Shaping a nanobody against CbpM

The target was the chaperone modulatory protein CbpM from Betaproteobacteria.

Target sequence: MSRTPSTVVCEAVELIEGDALSVEQLARLCGVAPQWVLARVRDELLSATWRGGVCTFSATTVWRAQQMAAIERQFDADPALAALVADLSEELQRLRAELAYCRARGL

Starting nanobody, numbered sequentially along the chain: QVQLVETGGGSVQAGDSLTLSCAASERIDDNTIWGWYRQVPGKEREPVAALFIAIDYANYADSVEGRFTISRDNAKNTMYLRMSSLKPEDTAVYYCAAAIIDLGRPLLTYWGQGTQVTVSS

Co-folded model of the target and the binder:
Amino acid sequence: MSRTPSTVVCEAVELIEGDALSVEQLARLCGVAPQWVLARVRDELLSATWRGGVCTFSATTVWRAQQMAAIERQFDADPALAALVADLSEELQRLRAELAYCRARGL
Amino acid sequence: QVQLVETGGGSVQAGDSLTLSCAASERIDDNTIWGWYRQVPGKEREPVAALFIAIDYANYADSVEGRFTISRDNAKNTMYLRMSSLKPEDTAVYYCAAAIIDLGRPLLTYWGQGTQVTVSS
């Protein structure tokens, strides 16, 4: 009989570097339950860094998660729609930064 | 800073149609979710329909899907809610709202003053 499959569980651990956040910290910053965060990671709508079965999040992910949580709550949007809006917002920011750089260099 | 003004409310009979308008004082940029909420006295405001402008996508509450249509006219800087097959439970004050998406900031939402819709049996 094979062993029971292990579930990868995010644990509260000491942050290793700078802006790494735990599941609980991210949930508090978004005003959501930790289960919300885990579900969005499972569905690949939020990115996490995994180390030894512990997941952590960058500060950049905080802004994405806050935006997604707000859109879901305020507009009763499903998670995929909220994530699409976040993707477009991030792409718009990148393109605006690239345009500003090109203008500064005369390109 | 955006001012929103709703018009088109009124009293109608069940089964009738009604179109609400929301005029914005400034151009609505693509980074906006522009939509309608409604509120029955003694209850919380609930979302009805919203236009996600950047992707030209309309999202509807289950209770109105198939009966209501949200649209906009860019030349007039105006959003519309066409409500058909109205039911008494659609009776509410309808609010126009514009939510500005700004990275790293809370979702900033501007609200109109509301327009009453009353649907009689």

Every structure and outcome here was a computed prediction, not a laboratory measurement.

Round 1 changed the nanobody's Ala54 to Ile, Leu103 to Ile and Leu107 to Asn, and the modelled interface improved greatly. The starting design could not be placed reliably on CbpM. Now Ile54, in the CDR2 loop, rested against the target's Leu88, Ser89 and Leu92. In CDR3, Ile103 lay against target Glu90 and Gln93, with a backbone hydrogen bond to the latter, while Asn107 hydrogen-bonded to target Gln67. Isoleucine plausibly suited the leucine-rich patch better than a small alanine, though no substitution was tested alone. This design became the reference, the running best on which later substitutions were made and judged.

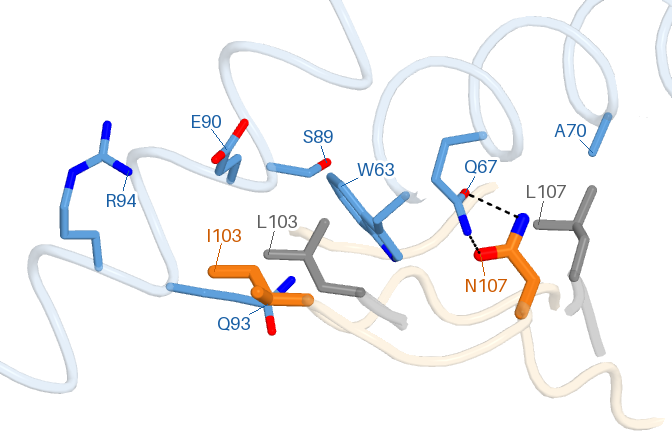
Leu103 to Ile and Leu107 to Asn, with old side chains gray, new ones orange and target residues, including Gln67, Glu90 and Gln93, blue. Throughout, dashed lines are the polar contacts of just the one model drawn; the text goes by what most predictions agree on, which may be fewer bonds.

In round 2, Asn31 to Tyr and Gly104 to Ser made predicted binding much weaker. Asn31, in CDR1, had only skimmed the target helix from Ser89 to Arg96, whereas tyrosine leaned on Leu92. Position 104 stayed peripheral. Binder Ile54 lost its own contact with Leu92, and CDR3 loosened at target Ser89 and Gln93, suggesting that the ring displaced more useful interactions.

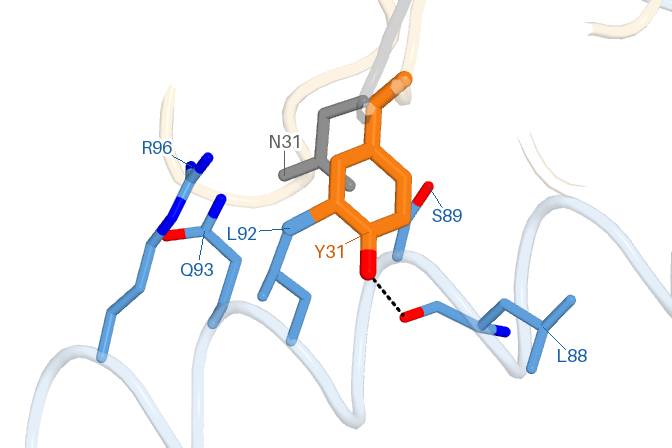
Asn31 to Tyr, beside target Ser89, Leu92 and Gln93.

Round 3 combined Tyr57 to Asn, Asp102 to Ser and Gly104 to Arg, which was predicted to be strongly deleterious. Tyr57 had covered target Leu81, and the backbone of Asp102 had bonded to target Trp63. The variant had no reliable placement, so its contacts could not reveal the cause.

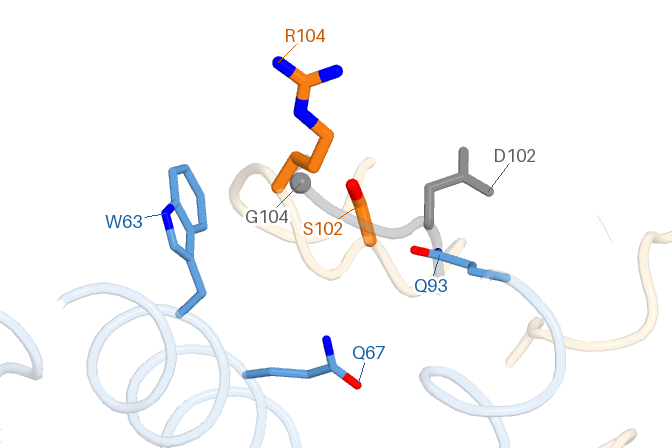
Asp102 to Ser and Gly104 to Arg, with target Trp63, Gln67 and Gln93.

With Asp29 to Ser in round 4, the modelled interface deteriorated sharply. This CDR1 aspartate had formed a salt bridge with target Arg96, which the short, uncharged serine hardly reached. As nothing else was substituted, the charge pair appeared to be an important anchor.

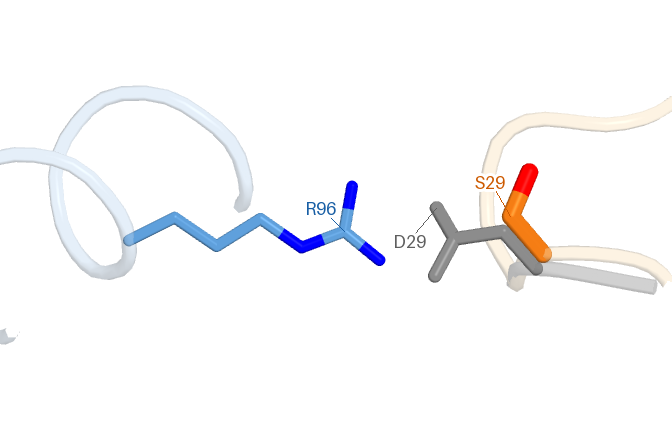
Asp29 to Ser, next to target Arg96.

Round 5 paired Asn31 to His with Ala99 to Tyr, and predicted binding was weaker. Histidine settled against target Leu92 and Gln93. Tyrosine kept alanine's contact with target Phe75, reached Gln74 and hydrogen-bonded to Gln67. However, binder Ile101 left target Ser89, and Ile103 lost its backbone bond to Gln93. The larger side chains may have gained their contacts at the expense of CDR3's fit.

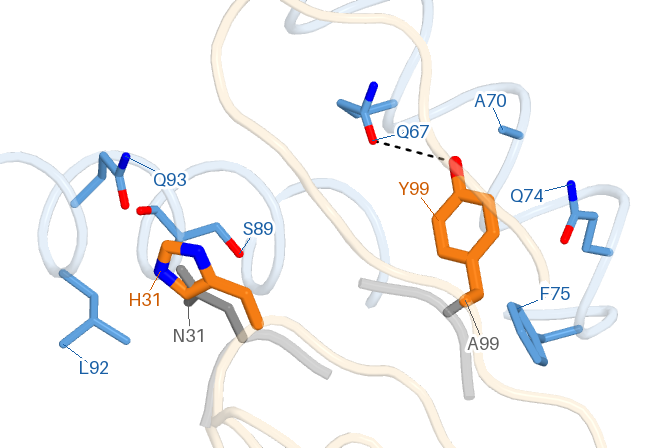
Ala99 to Tyr and Asn31 to His, with target Gln67, Phe75, Leu92 and Gln93.

Phe52 to Met, in round 6, was predicted to be deleterious. The CDR2 phenylalanine had spanned a hydrophobic cluster of target Ile71, Phe75, Leu81 and Val85. Methionine held only Leu81 and Val85, and a new contact from binder Ile55 to Val85 did not compensate. A broad ring probably bridged this surface better than a slender, flexible chain.

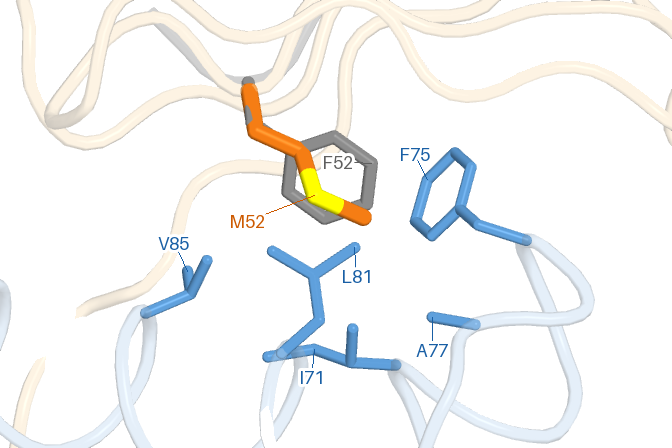
Phe52 to Met, among target Ile71, Phe75, Leu81 and Val85.

Round 7 introduced Ile101 to Leu and Asn107 to Leu, and the modelled interface improved. Ile101 had touched target Trp63 and Ser89. Leucine met Gln67, Ile71 and Ser89, adding a backbone hydrogen bond to Ser89 while keeping that to Gln93. Position 107, restored to its starting residue, traded its bond to Gln67 for nonpolar contact with target Ala70 and Ile71. Binder Asp102 and Thr109 also gained hydrogen bonds, to Gln67 and Gln74 respectively. Either substitution could have been responsible, and both entered the reference.

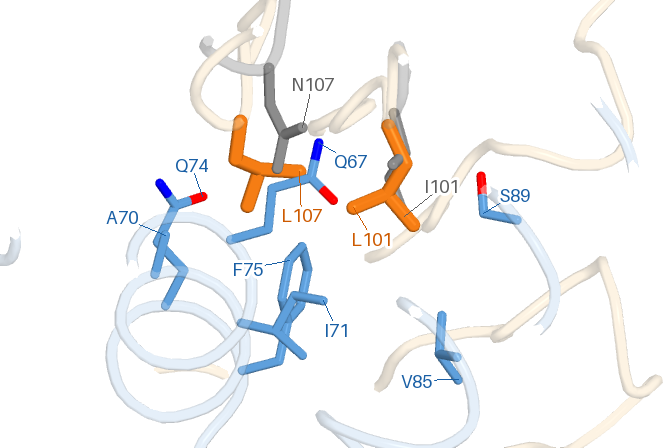
Ile101 to Leu and Asn107 to Leu, with target Gln67, Ala70, Ile71 and Ser89.

After Asn31 to Asp and Gly104 to Leu in round 8, predicted binding was far weaker. Asp31 gained a salt bridge to target Arg96, while Leu104, like glycine, only grazed Trp63. Meanwhile binder Leu101 lost target Gln67, and Ile103 lost both its Glu90 contact and its backbone bond to Gln93. Again, a gain at position 31 came with losses along CDR3.

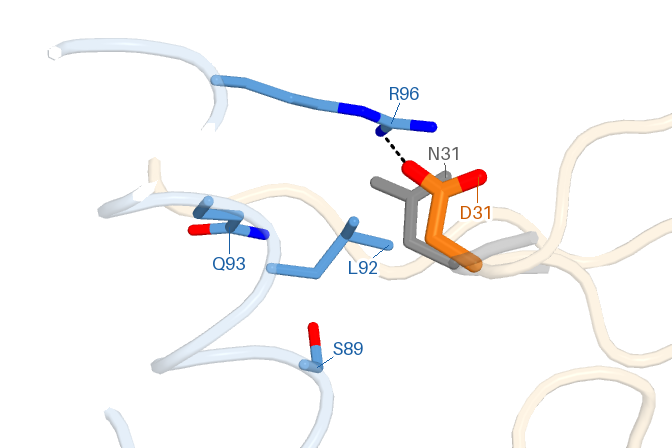
Asn31 to Asp, near target Gln93 and Arg96.

Round 9 changed Arg105 to Leu, and predicted binding became stronger. The backbone at 105, already bonded to target Gln67, now also bonded to Trp63. Binder Leu101 gained contact with Trp63, and the backbone bond of Asp102 moved there from Gln67. Leucine therefore seemed to act through how the loop sat, more than through its own side-chain contacts. It was carried into the reference.

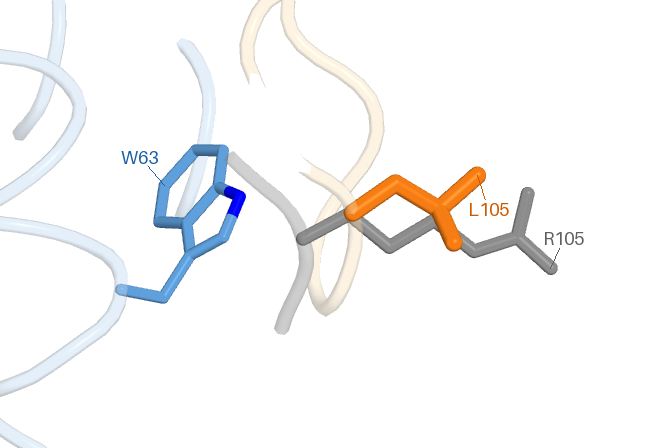
Arg105 to Leu, with target Trp63.

In round 10, Leu101 to Asn was predicted to be highly deleterious. Leucine had nestled among target Trp63, Gln67 and Ser89, with backbone bonds to Ser89 and Gln93. Asparagine was left hydrogen-bonding to Ser89 alone, and binder Leu105 lost its bond to Trp63. The short polar side chain probably could not fill the site.

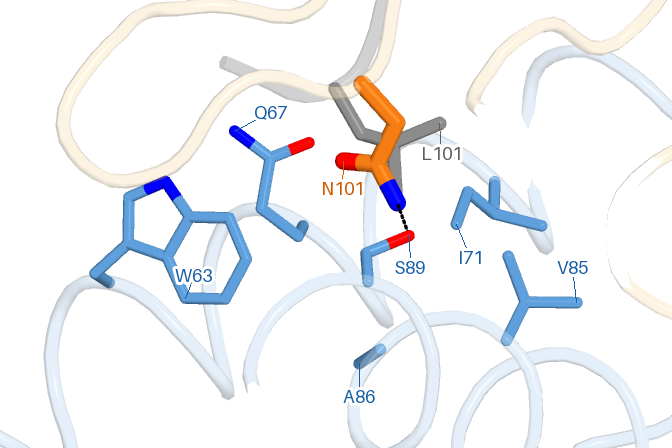
Leu101 to Asn, among target Trp63, Gln67 and Ser89.

Round 11 brought Ile55 to Val, Asp102 to Leu and Gly104 to Phe, together predicted to be neutral. Valine kept target Leu84 but gave up Val85, which binder Leu101 picked up. Position 102 retained its backbone bond to Trp63, a bond that needs no acidic side chain, and Phe104 merely brushed that residue. The reference stayed as it was.

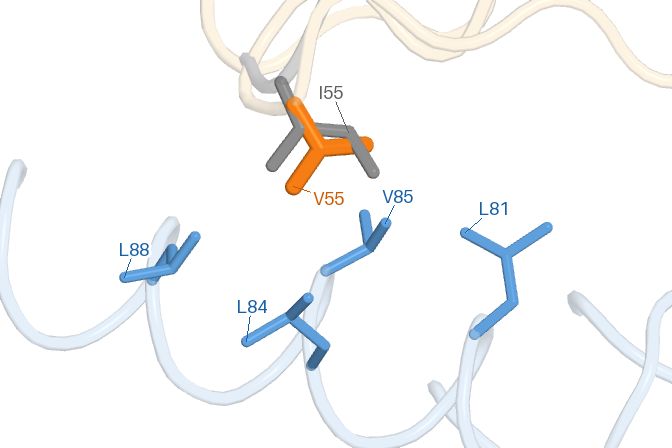
Ile55 to Val, beside target Leu84 and Val85.

Leu101 to Gln, in round 12, left predicted binding about the same and was not kept. Glutamine preserved contact with target Trp63 and Ser89 and the backbone bond to Gln93, though not the Gln67 contact or the bond to Ser89. It is one methylene longer than asparagine, which suggested that reach mattered more here than strict hydrophobicity.

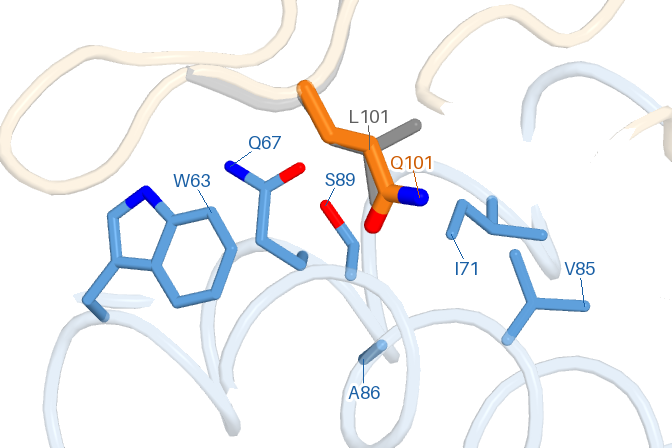
Leu101 to Gln, among target Trp63, Gln67 and Ser89.

Round 13 tried Asp102 to Tyr, Ile103 to Leu and Leu105 to Arg, and the modelled interface held steady. Leu103 matched isoleucine's contacts with target Trp63, Glu90 and Gln93, and each position kept its backbone bonds. Why the return of arginine cost nothing overall, given round 9, was not clear from the contacts. The reference was retained.

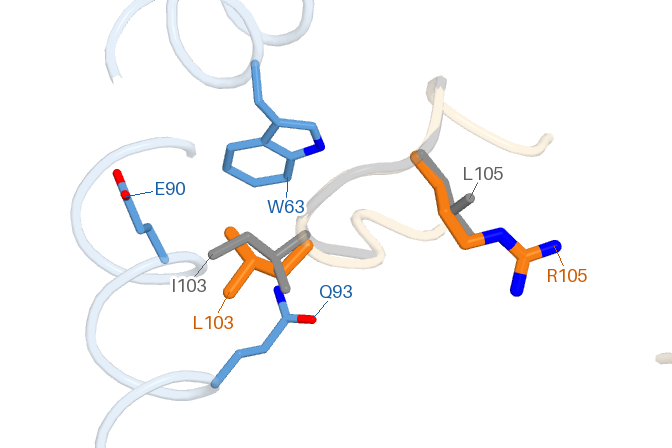
Ile103 to Leu and Leu105 to Arg, with target Trp63, Glu90 and Gln93.

When round 14 changed Ile54 to Trp, the modelled interface deteriorated severely. Tryptophan still met target Leu88, Ser89 and Leu92, but no longer Val85. Binder Phe52 lost target Phe75, and Leu101 and Ile103 both lost their backbone bonds to Gln93. Despite some new contacts elsewhere, the bulky ring seemed to push the nanobody out of register.

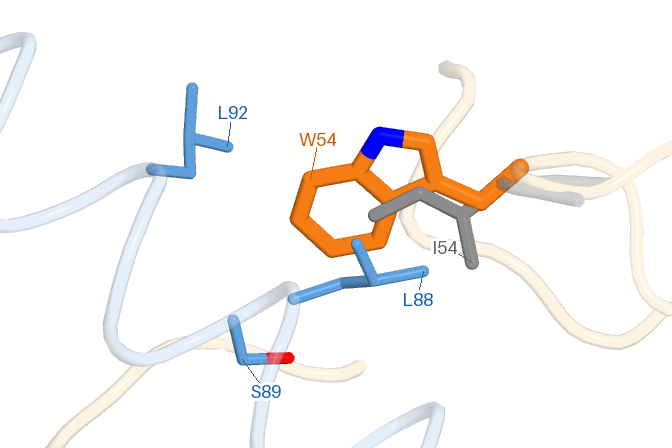
Ile54 to Trp, with the old binder laid onto the new pose, beside target Leu88, Ser89 and Leu92.

In round 15, Leu105 to Ile weakened predicted binding. The backbone kept its bond to target Gln67 but lost that to Trp63, and binder Leu101 also slipped off Trp63. Isoleucine branches closer to the backbone than leucine or arginine, which may have disfavored the loop's shape.

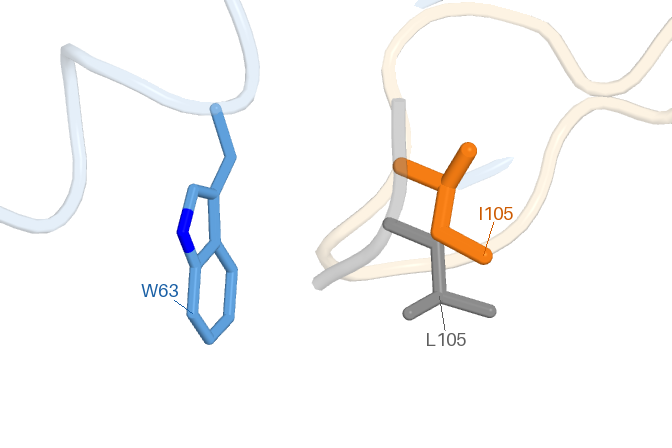
Leu105 to Ile, with target Trp63.

Round 16's Gly104 to Asp was predicted to be neutral and was not adopted. Both residues made only glancing contact with target Trp63, so the added charge probably faced solvent. Binder Ile103 lost its Trp63 contact at no evident cost.

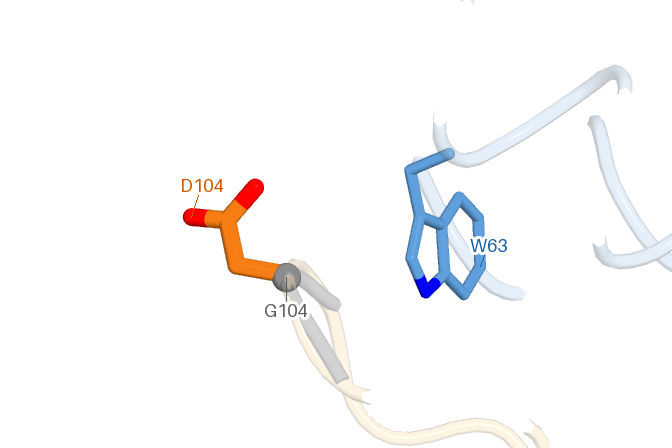
Gly104 to Asp, near target Trp63.

Round 17 combined Ile54 to Gly, Leu101 to Pro and Ile103 to Pro, and predicted binding was much weaker. Glycine left only a faint contact with target Leu88. Proline has no backbone NH to donate, and both prolines lacked the earlier bonds to target Gln93. Binder Asp102 and Leu105 also lost their bonds to Trp63. Gains elsewhere did not compensate, and the blame could not be divided among the substitutions.

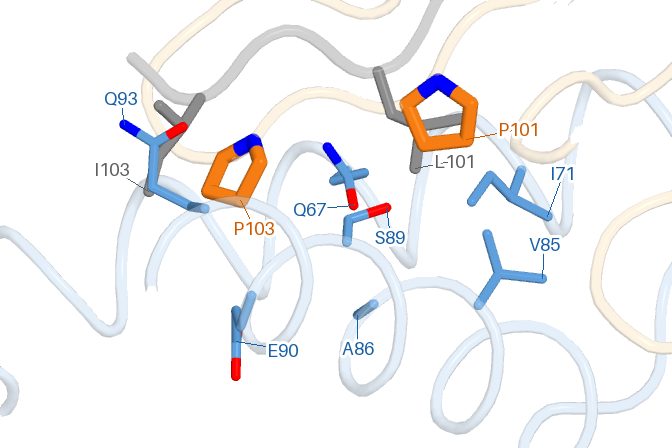
Leu101 to Pro and Ile103 to Pro, with target Gln67, Ser89, Glu90 and Gln93.

The best design overall was the reference from round 9, with a confidently modelled interface and far stronger predicted binding than the start. It carried Ala54 to Ile, Ile101 to Leu, Leu103 to Ile and Arg105 to Leu.

Final sequence: QVQLVETGGGSVQAGDSLTLSCAASERIDDNTIWGWYRQVPGKEREPVAALFIIIDYANYADSVEGRFTISRDNAKNTMYLRMSSLKPEDTAVYYCAAAILDIGLPLLTYWGQGTQVTVSS

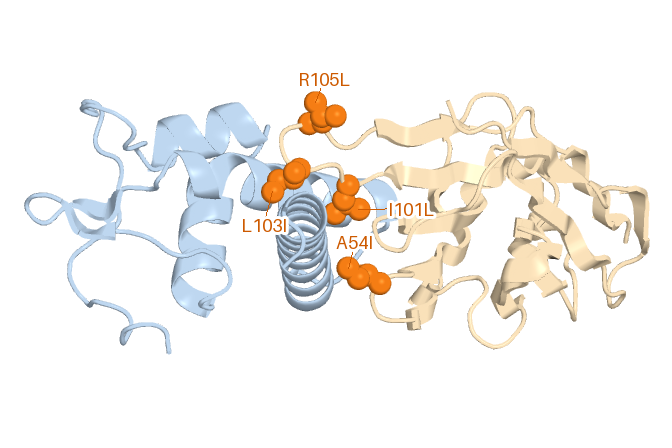
The final complex, with the target pale blue, the binder pale orange and side chains that differ from the start as orange spheres.

The predictions favored a binder that covered CbpM's hydrophobic helical surface with well-fitted side chains. That meant an aromatic ring at 52 across target Ile71, Phe75, Leu81 and Val85, and a medium aliphatic residue at 54 against Leu88 and Leu92. Binder Ile33, Ala50, Ala99 and the framework's Tyr37 and Pro47 surrounded target Phe75, while Ile55 and Tyr57 covered Leu84 and Leu81. An acidic residue at 29 was favored opposite target Arg96.

In CDR3, the predictions favored backbone hydrogen bonds to target Trp63, Gln67, Ser89 and Gln93, supported by leucine or the similarly long glutamine at 101, isoleucine or leucine at 103, and preferably leucine at 105. Positions 102 and 104 tolerated varied side chains. The substitutions to avoid were serine at 29, methionine at 52, tryptophan at 54, asparagine at 101 and isoleucine at 105. Prolines at 101 and 103 and changes at 31 were also disfavored, though seen only in combinations. New contacts did not pay in these models when they came at the cost of the loop's backbone bonds to target Gln93.